# Substitutions in a nanobody against a death-on-curing family toxin

The nanobody covered a largely helical surface of its target, a type II toxin-antitoxin system death-on-curing family toxin from Actinomycetes. Methionine, valine, isoleucine and aromatic side chains made much of this surface nonpolar, while arginines supplied positive charge. All structures and binding outcomes here were predicted in silico, and none was measured.

Target sequence: MTPNVLIMINSVVLGGSAEIRDAGLLAAAATRPDAVLAGQDAYPTIEQKAAAVLHSVVRTRPFVRGNKATGWIACRMMLRCHRKRPSLSTAEAYDLIDELVTVDMSVAELVAAMKITDR

Starting nanobody: QVQLVESGGGLVQAGGSLRLSCAASGFTSSIFMMGWYRQAPGKQRELVAAIYALGNIWYADFVKGRFTISRGNAKNTVYLQMNSLSVEDTAVYYCATELVSDLFISDPLYWGQGTQVTVSS

The predicted pose of the binder on its target:
């Protein structure tokens, strides 16, 4: 995931120019999937990598607006590239993202809640 | 109702080339993504290449520079130029699209009926 891809998604979500609130938080969210600690990937699976981006965008809010939609779409795009998708209904997806805003949910808990399946 | 019409499939010898085309119609909001998937017999459908609303392009690793996705001037048509084809590229190729109005849906893709690509040795 790159900052330019997140900016593109936010632009589409807003129907205009992207609205960056904090460039440092944007860069951090984009690079989180590739984090390495003690020589090991912090997020070794695509499920964890995609959830890490969603988690960061929703919770740190690098954009002025559209953070929920931007984070969700970015997560789905990463999963799609690996033949995976969340198996949630639209209503369940909204409820999960609202929970992510208000509850201290870990990346691991977020992965479990998305019920990711092949295709 | 969204309709996708693929063309350009067929039989080709290994090392050969094909160009796939897909035309979209009936969409009620802007197109976010158009792309090509493929499905070989007994395998899962996999994304080959995608082009996004602002021109960003993605390719699967197995493409290895052999395929090029492009968009027509009207932005409702997508092409896949496939070069240096091998037997492993034999599959049904599907055009797919995602609309901006459907971005929050978990399974937002619209699909074409597919076009067969067969690569003989």
């Amino acid at each position: 995931m790159t900052p330019n891809v997140l900016i593109m998604i936010n632009s589409v979500v807003l129907g205009g120019s992207a609205e960056i609130r904090d460039a440092g938080l944007l860069a951090a969210a984009a690079t989180r999937p590739d984090a390495v600690l003690a020589g090991q990937d912090a997020y070794p699976t695509i499920e964890q990598k995609a959830a890490a981006v969603l988690h960061s965008v929703v919770r740190t809010r690098p954009f002025v607006r559209g953070n929920k939609a931007t984070g969700w779409i970015a997560c789905r795009m990463m999963l799609r590239c690996h033949r995976k998708r969340p198996s949630l209904s639209t209503a369940e997806a909204y409820d999960l993202i609202d929970e992510l805003v208000t509850v201290d949910m870990s990346v691991a808990e977020l992965v479990a809640a998305m019920k990711i399946t092949d295709r | 109702q969204v309709q996708l019409v693929e063309s350009g499939g067929g039989l080709v010898q290994a090392g050969g080339s094909l160009r796939l085309s897909c035309a979209a119609s009936g969409f009620t909001s802007s197109i976010f993504m158009m792309g090509w998937y493929r499905q070989a017999p007994g395998k899962q459908r996999e994304l080959v290449a995608a082009i996004y609303a602002l021109g960003n392009i993605w390719y699967a690793d197995f493409v290895k520079g052999r395929f090029t996705i492009s968009r027509g001037n009207a932005k409702n048509t997508v092409y896949l130029q496939m070069n240096s084809l091998s037997v492993e590229d034999t599959a049904v190729y599907y055009c797919a699209t995602e609309l901006v109005s459907d971005l929050f849906i978990s399974d937002p893709l619209y699909w074409g009926q597919g076009t067969q690509v067969t690569v003989s040795s």

Numbering runs sequentially along each chain and follows no antibody scheme. Each trial was made from, and compared with, the best design so far, called the reference.

## Trial 1: phenylalanine 32 to tyrosine

Changing phenylalanine 32 to tyrosine in CDR1 was predicted to weaken binding. The original ring lay against target Val12, Ile73 and Met77, where an added hydroxyl may have been costly to bury. The variant could not be placed reliably, so this remained an inference.

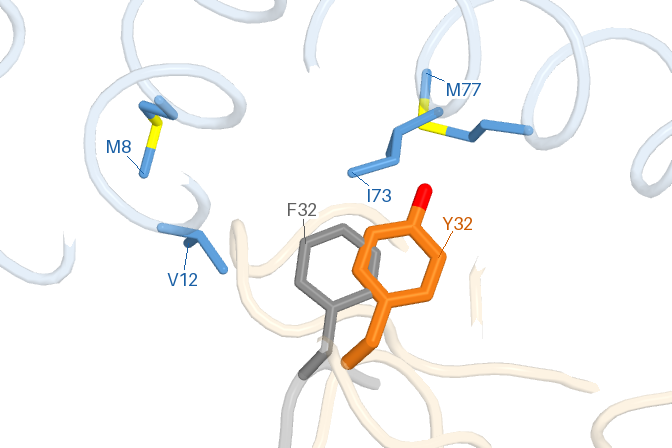
Phenylalanine 32 to tyrosine, with the old side chain gray, the new one orange, and target Met8, Val12, Ile73 and Met77 blue. Dashes in these pictures mark polar contacts in a single prediction; a bond that most other predictions lack is treated as absent in the text.

## Trial 2: leucine 103 to aspartate

The CDR3 substitution of leucine 103 to aspartate scored below the reference. Leucine had contacted target Ile73 and made a backbone hydrogen bond to target Arg76. The variant's pose was uncertain, but a carboxylate probably suited the nonpolar isoleucine poorly, even with an arginine nearby.

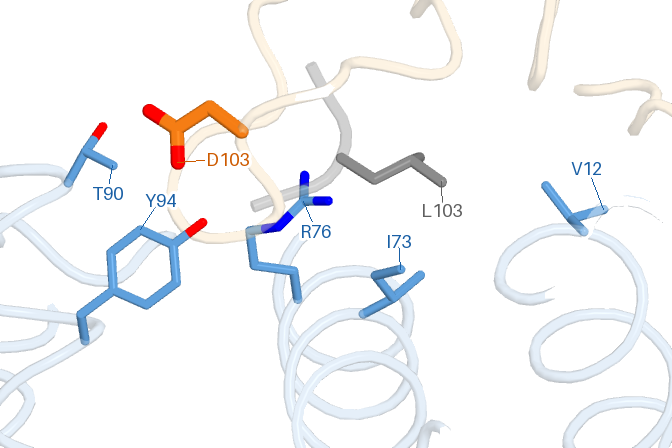
Leucine 103 to aspartate, overlaid on the reference pose beside target Ile73 and Arg76.

## Trial 3: tyrosine 52 to threonine, leucine 109 to isoleucine

With tyrosine 52 changed to threonine in CDR2 and leucine 109 to isoleucine in CDR3, the modelled interface deteriorated. Tyr52 had rested on target Met8 and Met77, whereas Leu109 only grazed target Arg80. Loss of the ring was a plausible cause, although the substitutions were not separated and no dependable pose emerged.

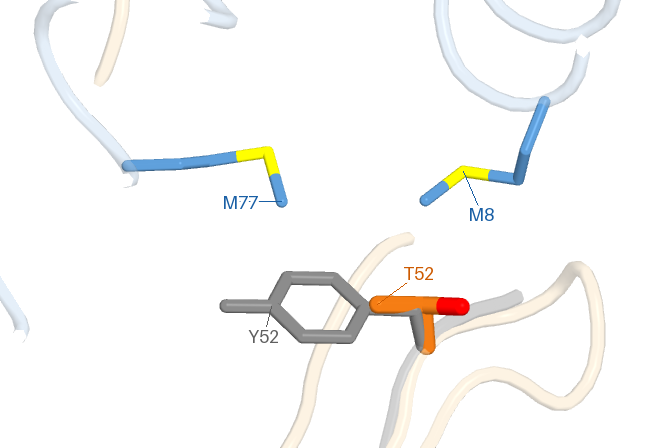
Tyrosine 52 to threonine, overlaid on the reference pose beside target Met8 and Met77.

## Trial 4: tyrosine 52 to valine, leucine 54 to threonine

Pairing tyrosine 52 to valine with leucine 54 to threonine was predicted to be deleterious. Both original CDR2 residues had touched target Met8. Shorter, beta-branched side chains may have covered this methionine less well, though their placement was unresolved.

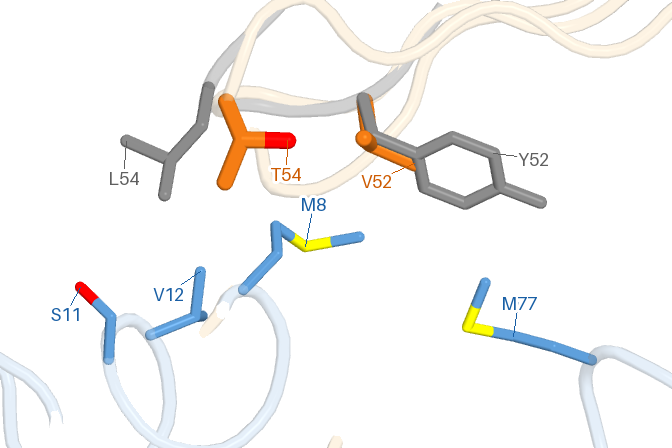
Tyrosine 52 to valine and leucine 54 to threonine, overlaid on the reference pose near target Met8, Val12 and Met77.

## Trial 5: tryptophan 58 to tyrosine, phenylalanine 104 to methionine

Together, tryptophan 58 to tyrosine and phenylalanine 104 to methionine were predicted to be damaging. Trp58 in CDR2 had covered target Cys81, and Phe104 in CDR3 had sat among target Ala69, Trp72, Ala93, Tyr94 and Ile97. Either change could have disturbed nonpolar packing, and the pose was too uncertain to suggest which.

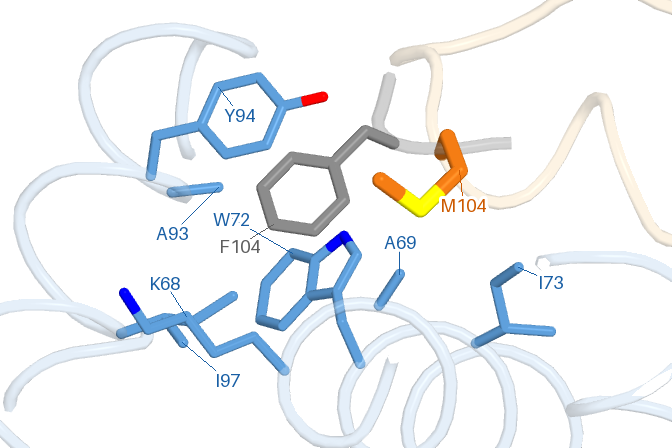
Phenylalanine 104 to methionine among target Ala69, Trp72, Ala93, Tyr94 and Ile97.

## Trial 6: tyrosine 52 to phenylalanine

Tyrosine 52 to phenylalanine scored below the reference. The variant, which had no reliable pose, kept the ring that had met target Met8 and Met77. The hydroxyl therefore seemed to matter, although the starting contacts did not explain why.

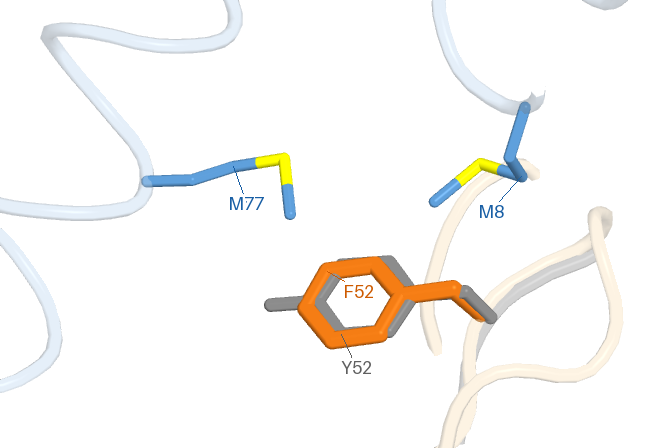
Tyrosine 52 to phenylalanine, overlaid on the reference pose beside target Met8 and Met77.

## Trial 7: leucine 103 to valine

Shortening leucine 103 to valine was predicted to weaken binding. The new contacts were unclear, but valine may have reached target Ile73 less easily. Taken with the aspartate result, this suggested a need for both length and nonpolar character.

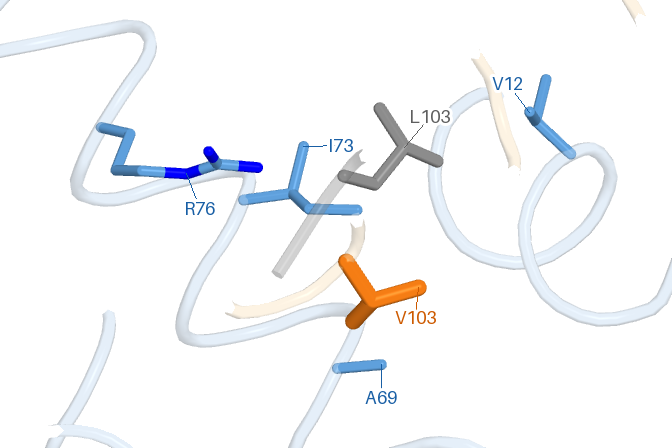
Leucine 103 to valine near target Val12, Ala69, Ile73 and Arg76.

## Trial 8: leucine 54 to lysine, phenylalanine 104 to methionine

Combining leucine 54 to lysine with phenylalanine 104 to methionine was predicted to strengthen binding, and this variant replaced the starting design as the reference. Lys54 kept the contact with target Met8. Met104 still met target Ala69, Trp72 and Tyr94, but no longer Ala93 or Ile97.

Nearby, binder Ile105 gained a backbone hydrogen bond to target Arg76. Binder Ser106 exchanged its bond to the target Leu88 backbone for contact with Ser89 and a backbone hydrogen bond to Thr90. A flexible methionine may have let CDR3 resettle, but this trial could credit neither substitution alone.

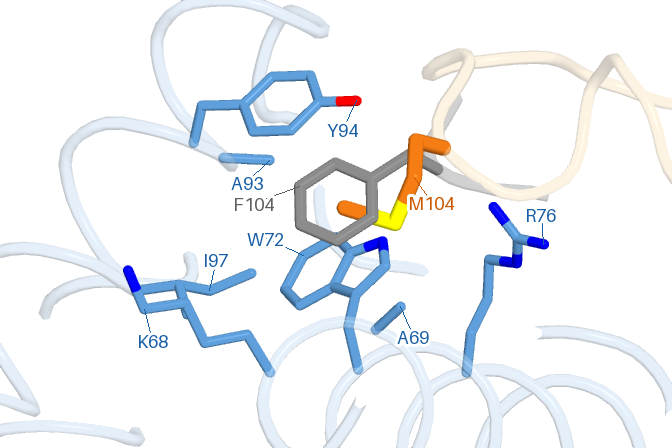
Phenylalanine 104 to methionine near target Ala69, Trp72, Arg76 and Tyr94.

## Trial 9: phenylalanine 32 to leucine

Phenylalanine 32 to leucine scored far below the new reference. There, the ring spanned target Met8, Val12, Ile73 and Met77. The smaller leucine probably could not fill that space, although the variant gave no trustworthy pose to examine.

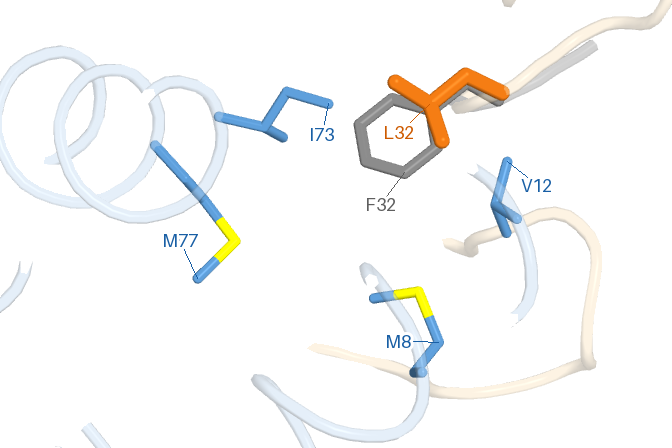
Phenylalanine 32 to leucine among target Met8, Val12, Ile73 and Met77.

## Trial 10: phenylalanine 32 to alanine, leucine 109 to tryptophan

After phenylalanine 32 was changed to alanine and leucine 109 to tryptophan, the modelled interface deteriorated sharply. Alanine removed the ring from the nonpolar patch, while tryptophan added bulk where Leu109 now leaned on target Arg80. The pose was unresolved, and either change could have contributed.

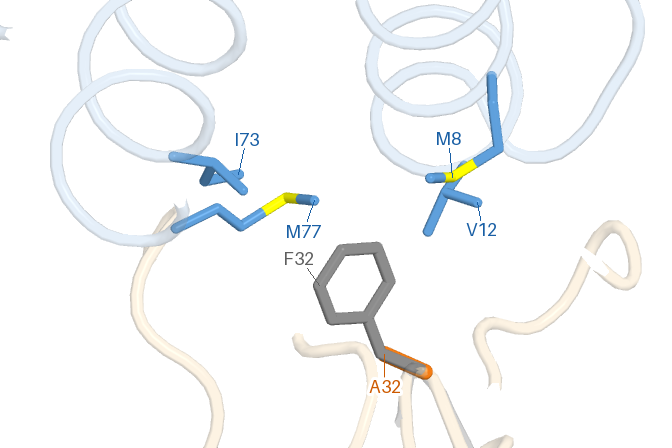
Phenylalanine 32 to alanine, overlaid on the reference pose among target Met8, Val12, Ile73 and Met77.

## Trial 11: tyrosine 52 to phenylalanine, leucine 109 to aspartate

Tyrosine 52 to phenylalanine with leucine 109 to aspartate was predicted to be severely damaging. The pair removed both the tyrosine hydroxyl and the leucine lying against target Arg80. Aspartate can pair with arginine, but no reliable pose supported such a salt bridge here.

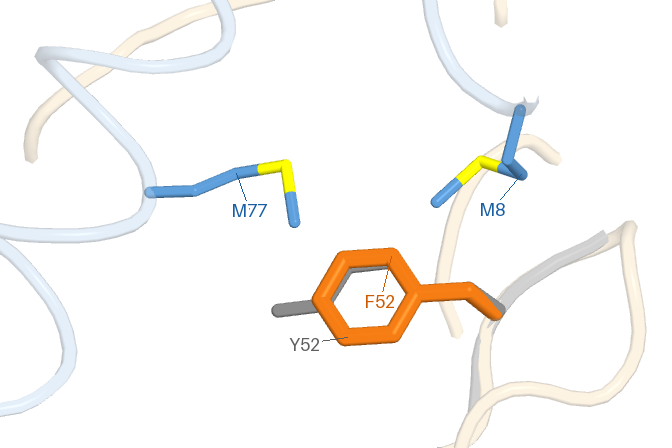
Tyrosine 52 to phenylalanine, superimposed on the reference pose near target Met8 and Met77.

## Trial 12: asparagine 56 to glutamine

Extending asparagine 56 to glutamine in CDR2 was predicted to be neutral, and the substitution was not kept. Both amides touched target Met8, suggesting room for either length. Binder Ser106 regained its hydrogen bond to the target Leu88 backbone without evident benefit.

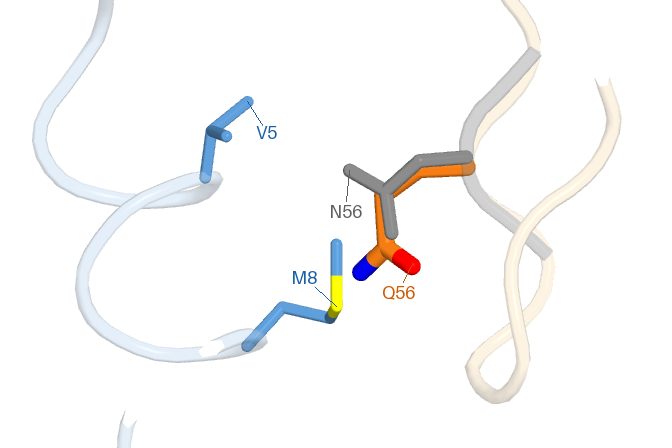
Asparagine 56 to glutamine beside target Val5 and Met8.

## Trial 13: isoleucine 105 to glutamine, serine 106 to threonine

Changing isoleucine 105 to glutamine and serine 106 to threonine in CDR3 was predicted to be advantageous, and both entered the reference. Gln105 only brushed target Trp72, Arg76 and Thr90, without the earlier backbone bond to Arg76. Thr106 left target Ser89 and Thr90 to lie against Trp72 and Leu88, hydrogen bonding to the Leu88 backbone. These contacts did not reveal which substitution helped.

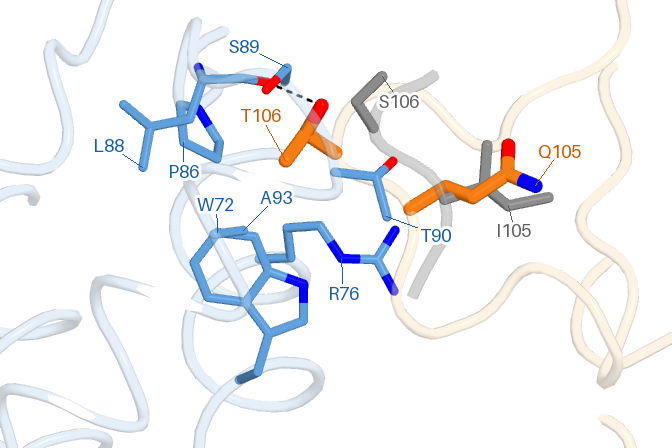
Isoleucine 105 to glutamine and serine 106 to threonine near target Trp72, Arg76, Leu88 and Thr90.

## Trial 14: threonine 106 to serine

Returning threonine 106 to serine scored above the reference and was carried forward. Serine kept the hydrogen bond to the target Leu88 backbone, and its packing shifted to target Pro86. Binder Met104 gained a backbone hydrogen bond to target Trp72, and binder Asp107 met target Arg85. Threonine's methyl group thus appeared unhelpful, which pointed to Gln105 as the source of the previous gain.

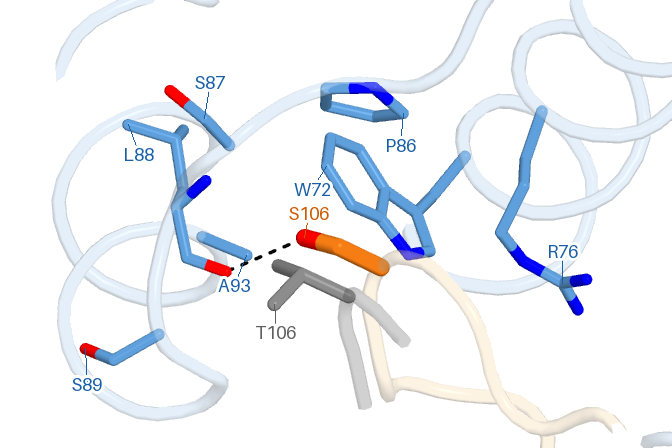
Threonine 106 to serine near target Trp72, Pro86 and Leu88.

## Trial 15: lysine 54 to leucine

Reverting lysine 54 to leucine was predicted to be deleterious, so lysine stayed. In this reference it reached target Met8 and Val12, whereas leucine met only Met8. With no salt bridge seen, lysine's advantage may have come from its long, flexible hydrocarbon stem.

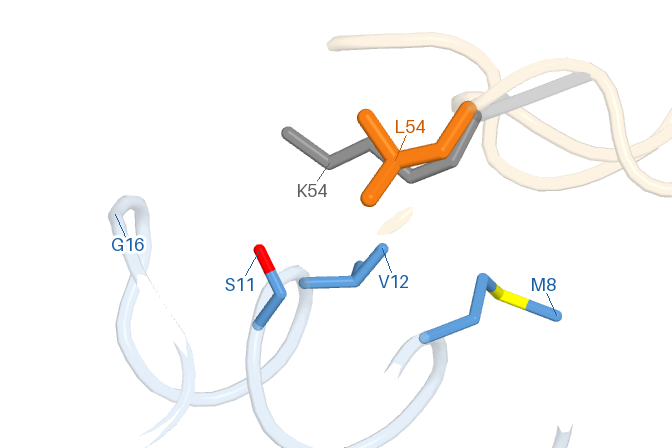
Lysine 54 to leucine beside target Met8, Ser11 and Val12.

## Trial 16: alanine 53 to proline

When alanine 53 was changed to proline in CDR2, the modelled interface improved, and the variant became the reference. Alanine had scarcely reached target Val12, while proline sat against both Met8 and Val12 and may also have stiffened the loop. Binder Tyr52 gained a hydrogen bond to target Arg80. In exchange, binder Met33 and Leu109 lost contact with that arginine, and binder Lys54 with target Val12.

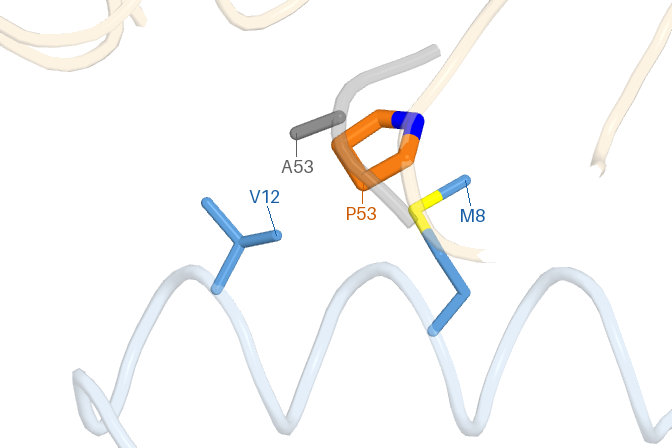
Alanine 53 to proline beside target Met8 and Val12.

## The resulting design and the target's preferences

The best design came from trial 16 and scored far above the start, with a confidently modelled interface. It carried alanine 53 to proline, leucine 54 to lysine, phenylalanine 104 to methionine and isoleucine 105 to glutamine.

Final nanobody: QVQLVESGGGLVQAGGSLRLSCAASGFTSSIFMMGWYRQAPGKQRELVAAIYPKGNIWYADFVKGRFTISRGNAKNTVYLQMNSLSVEDTAVYYCATELVSDLMQSDPLYWGQGTQVTVSS

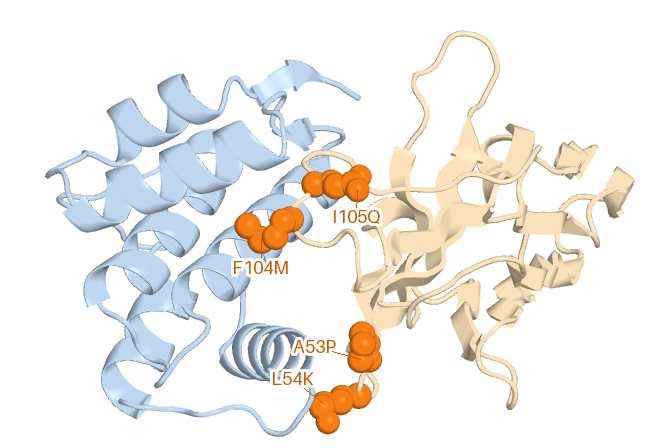
The final complex, with the target pale blue, the binder pale orange and side chains differing from the start as orange spheres.

The predictions favored close nonpolar cover of target Met8, Val12, Ile73 and Met77. In the binder, this meant phenylalanine at 32, leucine at 103, tyrosine with its hydroxyl at 52, proline at 53 and the long lysine at 54. Either amide served at 56.

Along CDR3, they favored polar glutamine at 105 and a small serine at 106 bonded to the target backbone. Binder Met104 fitted beside target Trp72 and Tyr94, though its own contribution was never isolated. Salt bridges from binder Glu98 to target Arg76 and Arg80, and from binder Asp107 to target Arg85 and Arg119, suggested keeping both acids, although neither was varied.

The predictions argued against shrinking or hydroxylating binder Phe32, shortening Leu103 or making it acidic, and removing the hydroxyl of Tyr52. Changes at binder positions 58 and 109 appeared only in unfavorable pairs, so their individual preferences remained open.